Student: How can a minibinder cover a patch of mixed greasy and polar side chains without burying a polar group unpartnered? The target is a HYR domain-containing protein from unclassified Nitrosopumilales, possibly just one domain of it.

Target: MFPIGTTAVNCSVTDSYGNITEKSFLVTVEQEEFTVPTWVKNIAGYWCGEEIEDSAFIQAIQYLITTNVIVIPPTNSTSTEIQPIPSWIKNTACWWSSGTITDGDFIKGIEYLVKQGIIQV

Starting binder: SNESEEKVRKAIIKLAKKILPLIKFATKLYDKLIDRAEKKGDKAKAKELKKAKEETLEDIGDYLERKVKKIRKKAKEEAENN

Predicted complex (target, then binder):
């Protein structure tokens, strides 16, 4: 984990021809590293208010992950079984949409859904 | 160089192809919500949803633009290092 603030990171890459490329880049670490766009919170709110079905919410999250709009840590899926979404996940979406929990807390809920195979990515 | 520009163009097209399904999904989702609100006669909700649709599509477009700028910047840096 990088400290909060800006860190210079040096990387070296050797290609298949033996050429070495070195690059330095700046990594800025801000509070709440897991920033999610505001409009995604609107979707969670619609799900919390039962304005969209579970399947629509799941599909929305799948698209957001695959386009890298939402970034999650690598997560191993352990399931080939179809499982219902636990009610505490929807409560988490409600809390997130109202600002009660952080983006990072919400992302942990999404990681659980991926691990359980409910969201397939 | 012409090869560098073609690589950038191909990367941008590949990105757009990944973003297009998200745009189509967001459009369909909001249109369903708007239609439901209009059928209920809730004009205030429908107006709110139309505004939210426009803002969402703008944000997705801005995201695409930012990713395109990163692709171009990365290609420029690689050209300078080669």
């Amino acid at each position: 984990m990088f400290p909060i603030g800006t860190t210079a990171v040096n990387c070296s890459v050797t290609d298949s021809y033996g050429n070495i490329t070195e690059k330095s880049f700046l990594v800025t670490v801000e509070q709440e590293e897991f920033t999610v766009p505001t409009w995604v919170k609107n979707i969670a709110g619609y799900w919390c208010g039962e304005e969209i079905e579970d399947s629509a919410f799941i599909q929305a999250i799948q698209y957001l992950i695959t386009t890298n709009v939402i970034v999650i840590p690598p997560t191993n899926s352990t399931s080939t079984e179809i499982q219902p979404i636990p009610s505490w996940i929807k409560n988490t979406a409600c809390w997130w949409s109202s600002g009660t929990i952080t983006d990072g807390d919400f992302i942990k809920g999404i990681e659980y859904l991926v691990k359980q195979g409910i969201i397939q990515v | 160089s012409n090869e560098s520009e073609e690589k950038v163009r191909k990367a941008i097209i590949k990105l757009a192809k990944k973003i297009l399904p998200l745009i189509k999904f967001a459009t369909k989702l909001y249109d369903k919500l708007i239609d439901r609100a209009e059928k209920k006669g809730d004009k205030a909700k429908a107006k709110e949803l139309k505004k939210a649709k426009e803002e969402t599509l703008e944000d997705i477009g801005d995201y695409l633009e930012r990713k395109v700028k990163k692709i171009r910047k990365k290609a420029k840096e690689e050209a300078e290092n080669n």

Tutor: It has to match both shape and chemistry. The structures here are computed, and every effect on binding is a prediction from a modelled interface, not a measurement. Each design is compared with the parent, the best one so far.

Student: What do Thr56Tyr and Ile60Val do in the binder's second helix?

Tutor: Predicted binding is reduced. One edit adds an aromatic ring and the other trims a methyl group, but neither parent nor variant docks convincingly, so contacts cannot explain the loss.

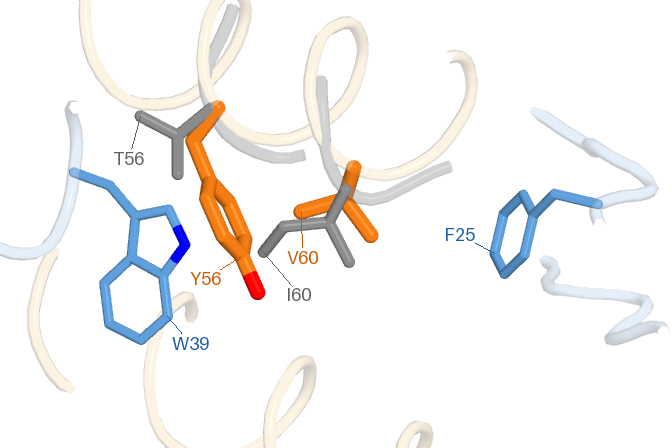
Thr56Tyr and Ile60Val near target Phe25 and Trp39, with old side chains gray, new ones orange and target residues blue. Throughout, dashed lines are the polar contacts of just the one model drawn; some don't hold up in repeat predictions, and the text doesn't count them.

Student: And Lys18Gln in the first helix, with Leu49Arg in the second?

Tutor: A predicted loss. One charge disappears and another replaces a greasy side chain, with no reliable pose to interpret.

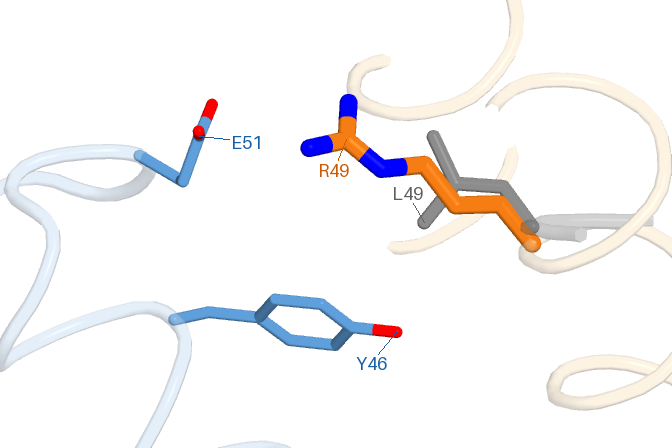
Leu49Arg with target Tyr46 and Glu51.

Student: What about Pro21Met and Ile60Leu, one in each helix?

Tutor: Predicted affinity falls. Methionine generally suits a helix better than proline, and leucine only moves isoleucine's branch, yet the binder's placement stays uncertain.

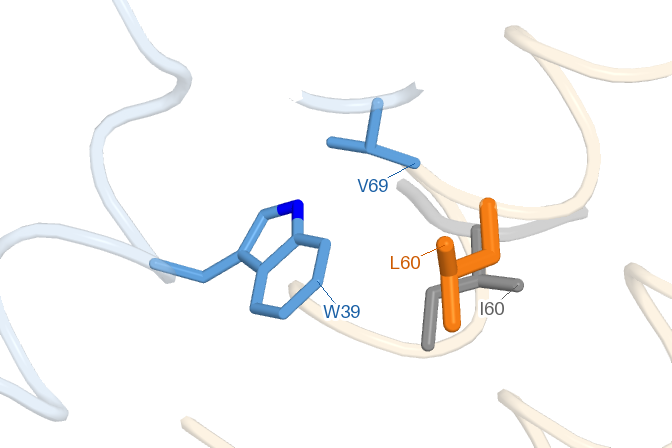
Ile60Leu with target Trp39 and Val69.

Student: Suppose Ile60Leu comes with Tyr63Asn, a turn farther along?

Tutor: That is expected to reduce affinity. A large ring becomes a small amide, and there is still no dependable interface to show why it fares worse.

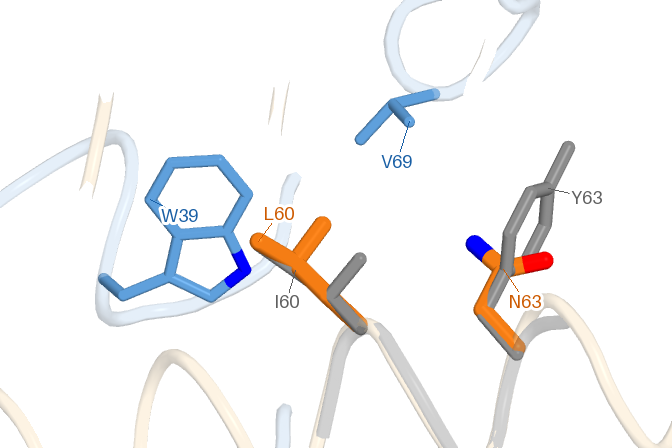
Tyr63Asn and Ile60Leu with target Trp39 and Val69.

Student: How about Arg36Leu in the first helix and Asp59Gly in the second?

Tutor: Predicted binding is reduced. Two charges go and the docking remains unresolved. The starting binder is still the parent.

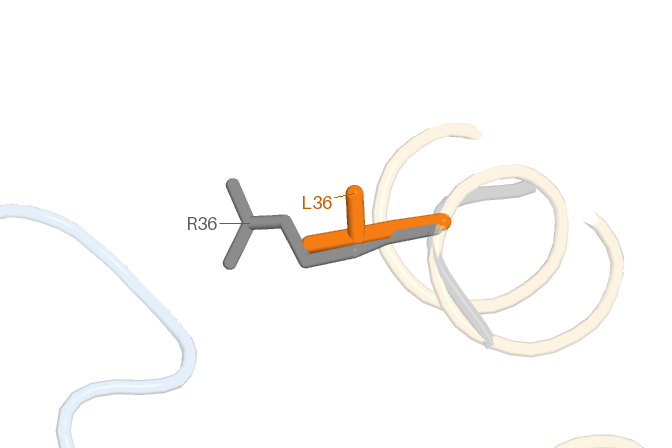
Arg36Leu, with no target residue close enough to draw.

Student: What happens with Ala26Met and Lys45Arg?

Tutor: A predicted gain, and a credible pose appears. Binder Met26, in the first helix, lies against target Trp39 and Ile43, while Arg45, in the second, forms a salt bridge with Glu51 in a target loop. Methionine plausibly reaches greasy surface that alanine cannot, and arginine's broad charged tip suits a carboxylate. Their contributions cannot be separated, and both carry forward.

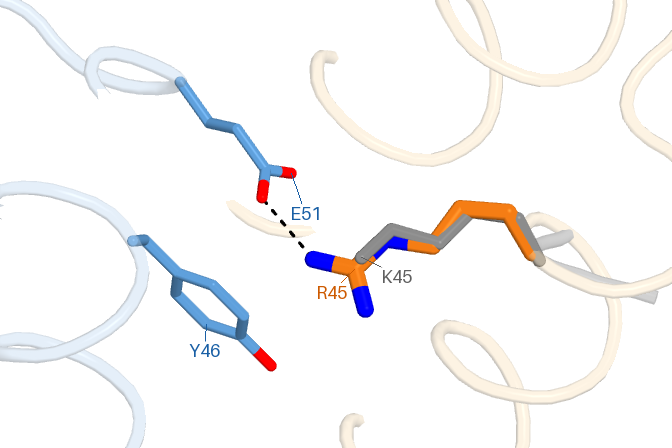
Lys45Arg with target Tyr46 and Glu51.

Student: What do Ile60Thr and Glu65Gly do to that parent?

Tutor: They are predicted to destabilize the complex, and the pose becomes unreliable. In the second helix, binder Ile60 rests on target Trp39, while Glu65 has no steady partner. Threonine may cover the indole poorly, or glycine may loosen the helix.

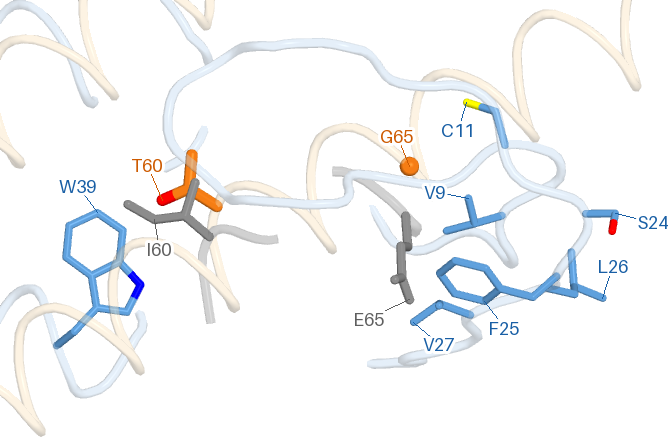
Glu65Gly and Ile60Thr with target residues including Phe25, Leu26 and Trp39.

Student: And Asp59Gly together with Tyr63His?

Tutor: Predicted affinity rises, so both are kept. Binder Asp59 presses on target Trp39, whereas glycine only grazes it, perhaps sparing a charge from partial burial. Binder Tyr63 hydrogen-bonds to the backbone of target Thr67 and Asn68 and touches Val69. The smaller histidine keeps the Thr67 bond and nestles against Asn68 and Val69. Binder Met26 also trades target Trp39 for Leu64. Asp59Gly appeared earlier in a losing pair, so it cannot simply take the credit.

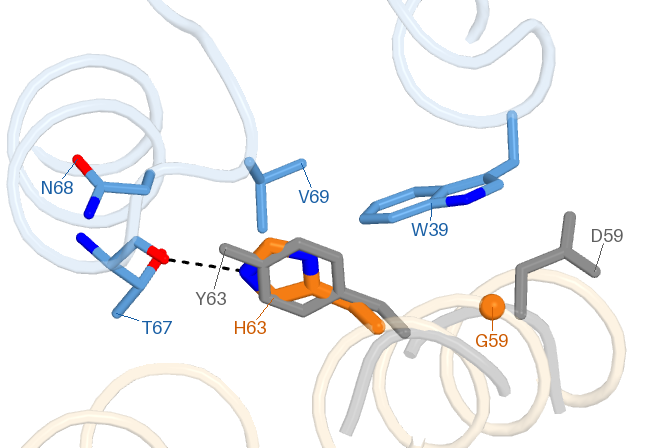
Tyr63His and Asp59Gly with target Trp39, Thr67, Asn68 and Val69.

Student: What if those positions change again, with Gly59Phe and His63Val?

Tutor: A large predicted loss. Binder Phe59 reaches target Pro37, Trp39 and Val69, but Val63 cannot make histidine's hydrogen bond and touches only Val69. In the first helix, Lys18 and Leu22 pick up target Thr67 and Val69, while Met26 loses Leu64 and Tyr30 loses its hydrogen bond to Tyr46. The added greasy contact apparently fails to repay those losses.

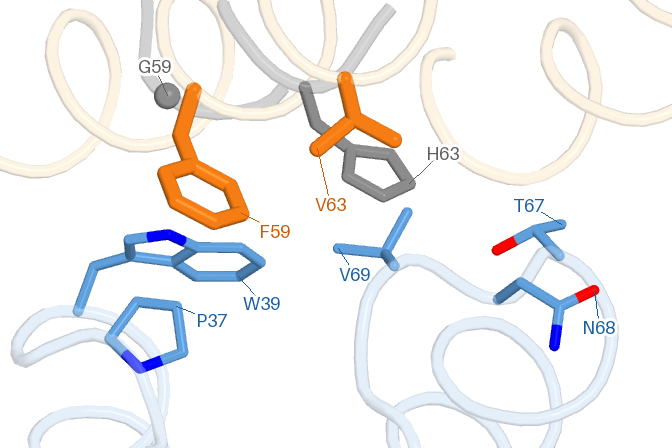
His63Val and Gly59Phe with target Pro37, Trp39, Thr67, Asn68 and Val69.

Student: How do Ile19Leu and Glu55Ala fare?

Tutor: Predicted binding is essentially unchanged, and the parent stays. Either isomer at binder position 19, in the first helix, leans on target Thr67. Position 55, in the second, only skims Trp39 with either side chain, so its charge seems to matter little.

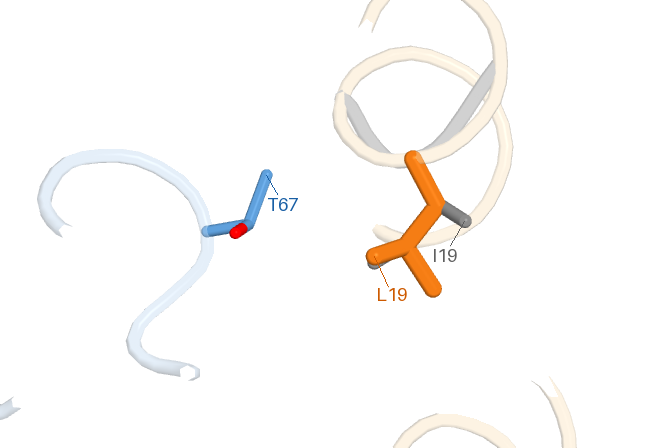
Ile19Leu with target Thr67.

Student: What about Leu22Glu with Ile60Val?

Tutor: Predicted affinity falls sharply, and no trustworthy pose remains. Binder Leu22, in the first helix, sits against target Tyr63, Leu64 and Thr67, where a carboxylate would probably shed water without finding a countercharge. Valine may also offer Trp39 less cover than Ile60, so either edit could contribute.

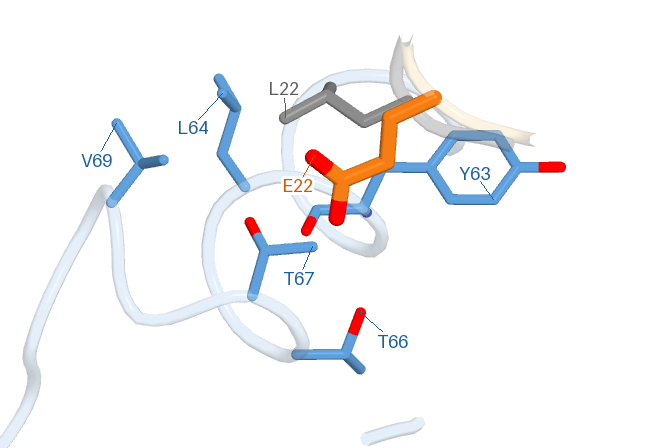
Leu22Glu with target Tyr63, Leu64, Thr66, Thr67 and Val69.

Student: And Leu22Phe with Leu49Phe?

Tutor: Predicted affinity holds about level, so neither is kept. Binder Phe22 retains leucine's three partners and adds target Trp39, though Met26 loses Leu64. Position 49 meets target Tyr46 either way. Both places seem to tolerate larger nonpolar side chains, with no net benefit.

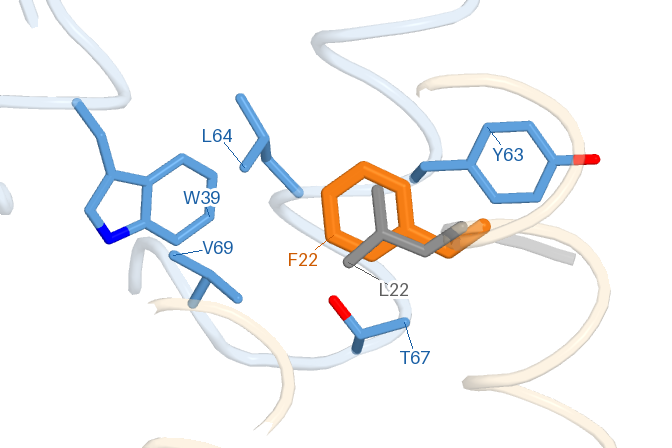
Leu22Phe with target Trp39, Tyr63, Leu64, Thr67 and Val69.

Student: What comes of Leu33Ile and Thr56Glu?

Tutor: They are predicted to destabilize the complex substantially. Binder Leu33, in the first helix, fits against target Tyr46, Glu51 and Ile52. Isoleucine, which branches nearer the backbone, loses Ile52, and the pose shifts. Position 56 still touches target Trp39, but now brings a charge to the ring. Either mismatch could be responsible.

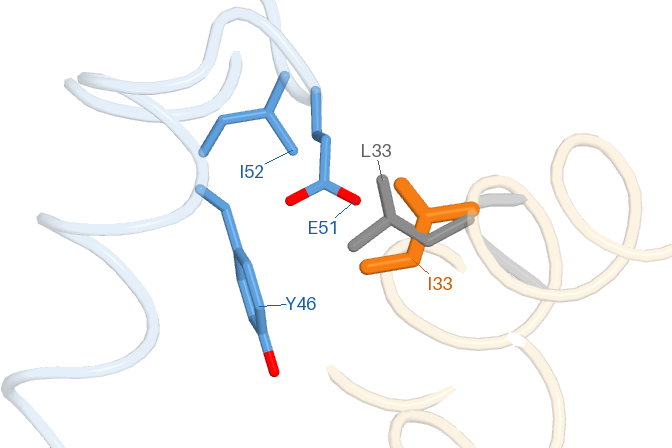
Leu33Ile with target Tyr46, Glu51 and Ile52.

Student: What about Ile12Leu and Tyr30His, both in the first helix?

Tutor: Predicted binding is improved, making this the parent. Binder His30 keeps tyrosine's hydrogen bond and packing with target Tyr46 but gives up Ile43. Position 12 has no lasting target contact before or after. A compact ring may fit better, or leucine may steady the helix, but the contacts alone don't explain the gain.

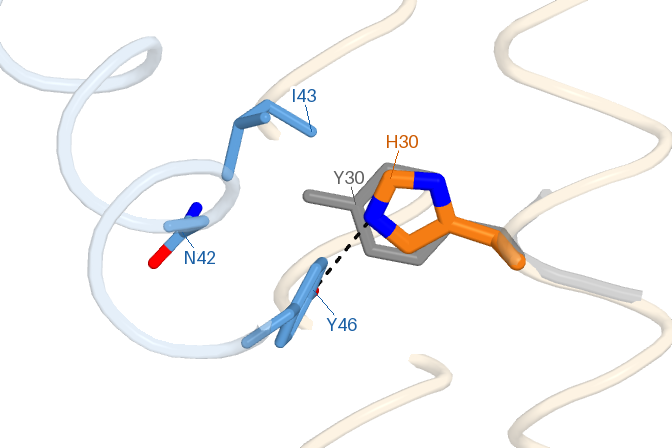
Tyr30His with target Asn42, Ile43 and Tyr46.

Student: And Lys67Met with Lys70Ser, in the second helix?

Tutor: There is no appreciable predicted change, so the parent stands. Binder position 67 only brushes target Thr67 and Asn68 with either residue, and position 70 has no steady partner. These charges appear peripheral.

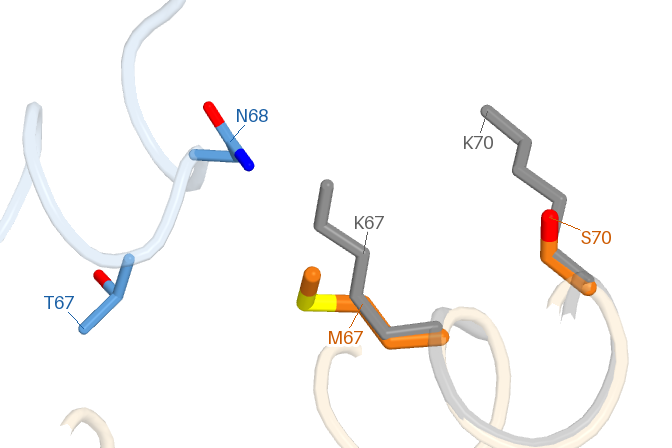
Lys67Met and Lys70Ser with target Thr67 and Asn68.

Student: What do Phe25Tyr and His63Ala do?

Tutor: They are expected to reduce affinity. Binder Phe25, in the first helix, covers target Ala56, Gln59, Ala60 and Tyr63. Tyrosine keeps the last three and hydrogen-bonds to the Ala56 backbone, while binder Met26 gains Ala60. However, binder Ala63 loses the Thr67 bond and the Asn68 contact, and scarcely reaches Val69. That may outweigh the new bond, though tyrosine could carry its own cost.

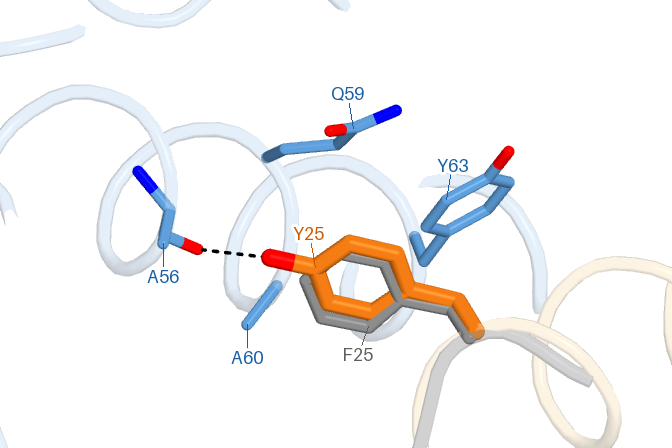
Phe25Tyr with target Ala56, Gln59, Ala60 and Tyr63.

Student: Which design comes out best overall?

Tutor: The one carrying Ile12Leu, Ala26Met, Tyr30His, Lys45Arg, Asp59Gly and Tyr63His. It shows a large predicted gain over the start, with a confidently modelled interface.

Final binder: SNESEEKVRKALIKLAKKILPLIKFMTKLHDKLIDRAEKKGDKARAKELKKAKEETLEGIGDHLERKVKKIRKKAKEEAENN

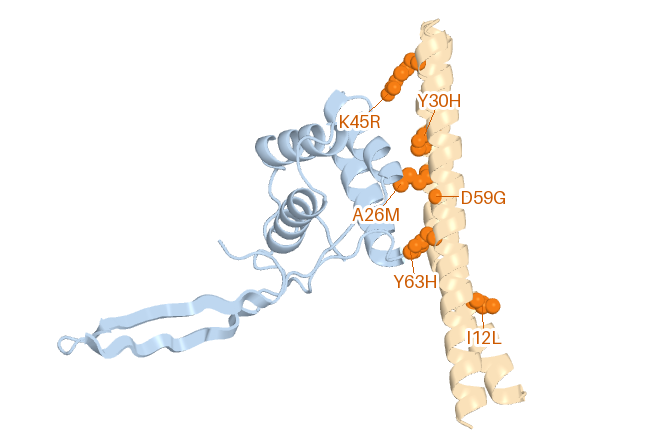
The whole final complex, with the target pale blue, the binder pale orange and side chains that differ from the start as orange spheres.

Student: So what does this target want from a binder?

Tutor: The predictions favor a nonpolar stripe along the binder's first helix. Ile19, Pro21, Leu22 and Phe25 cover the target helix running from Ala56 to Thr67, with phenylalanine tolerated at 22. Met26 reaches target Ile43 and Leu64, and Leu29 and Leu33 meet Tyr46 and Ile52. From the second helix, Leu49 rests on target Tyr46, and Thr56 and Ile60 on Trp39, with little glycine nearby at 59.

Around that core, they favor well-placed polar groups. Binder Arg45 pairs with target Glu51 and Arg36 bonds to its backbone, while His30 bonds to Tyr46 and His63 to the Thr67 backbone.

They disfavor designs with acids at binder positions 22 or 56, bulk at 59, replacements for Leu33 or Ile60, or a side chain at 63 that cannot reach and hydrogen-bond to the target backbone. Since every edit comes in a pair, those cautions are inferences.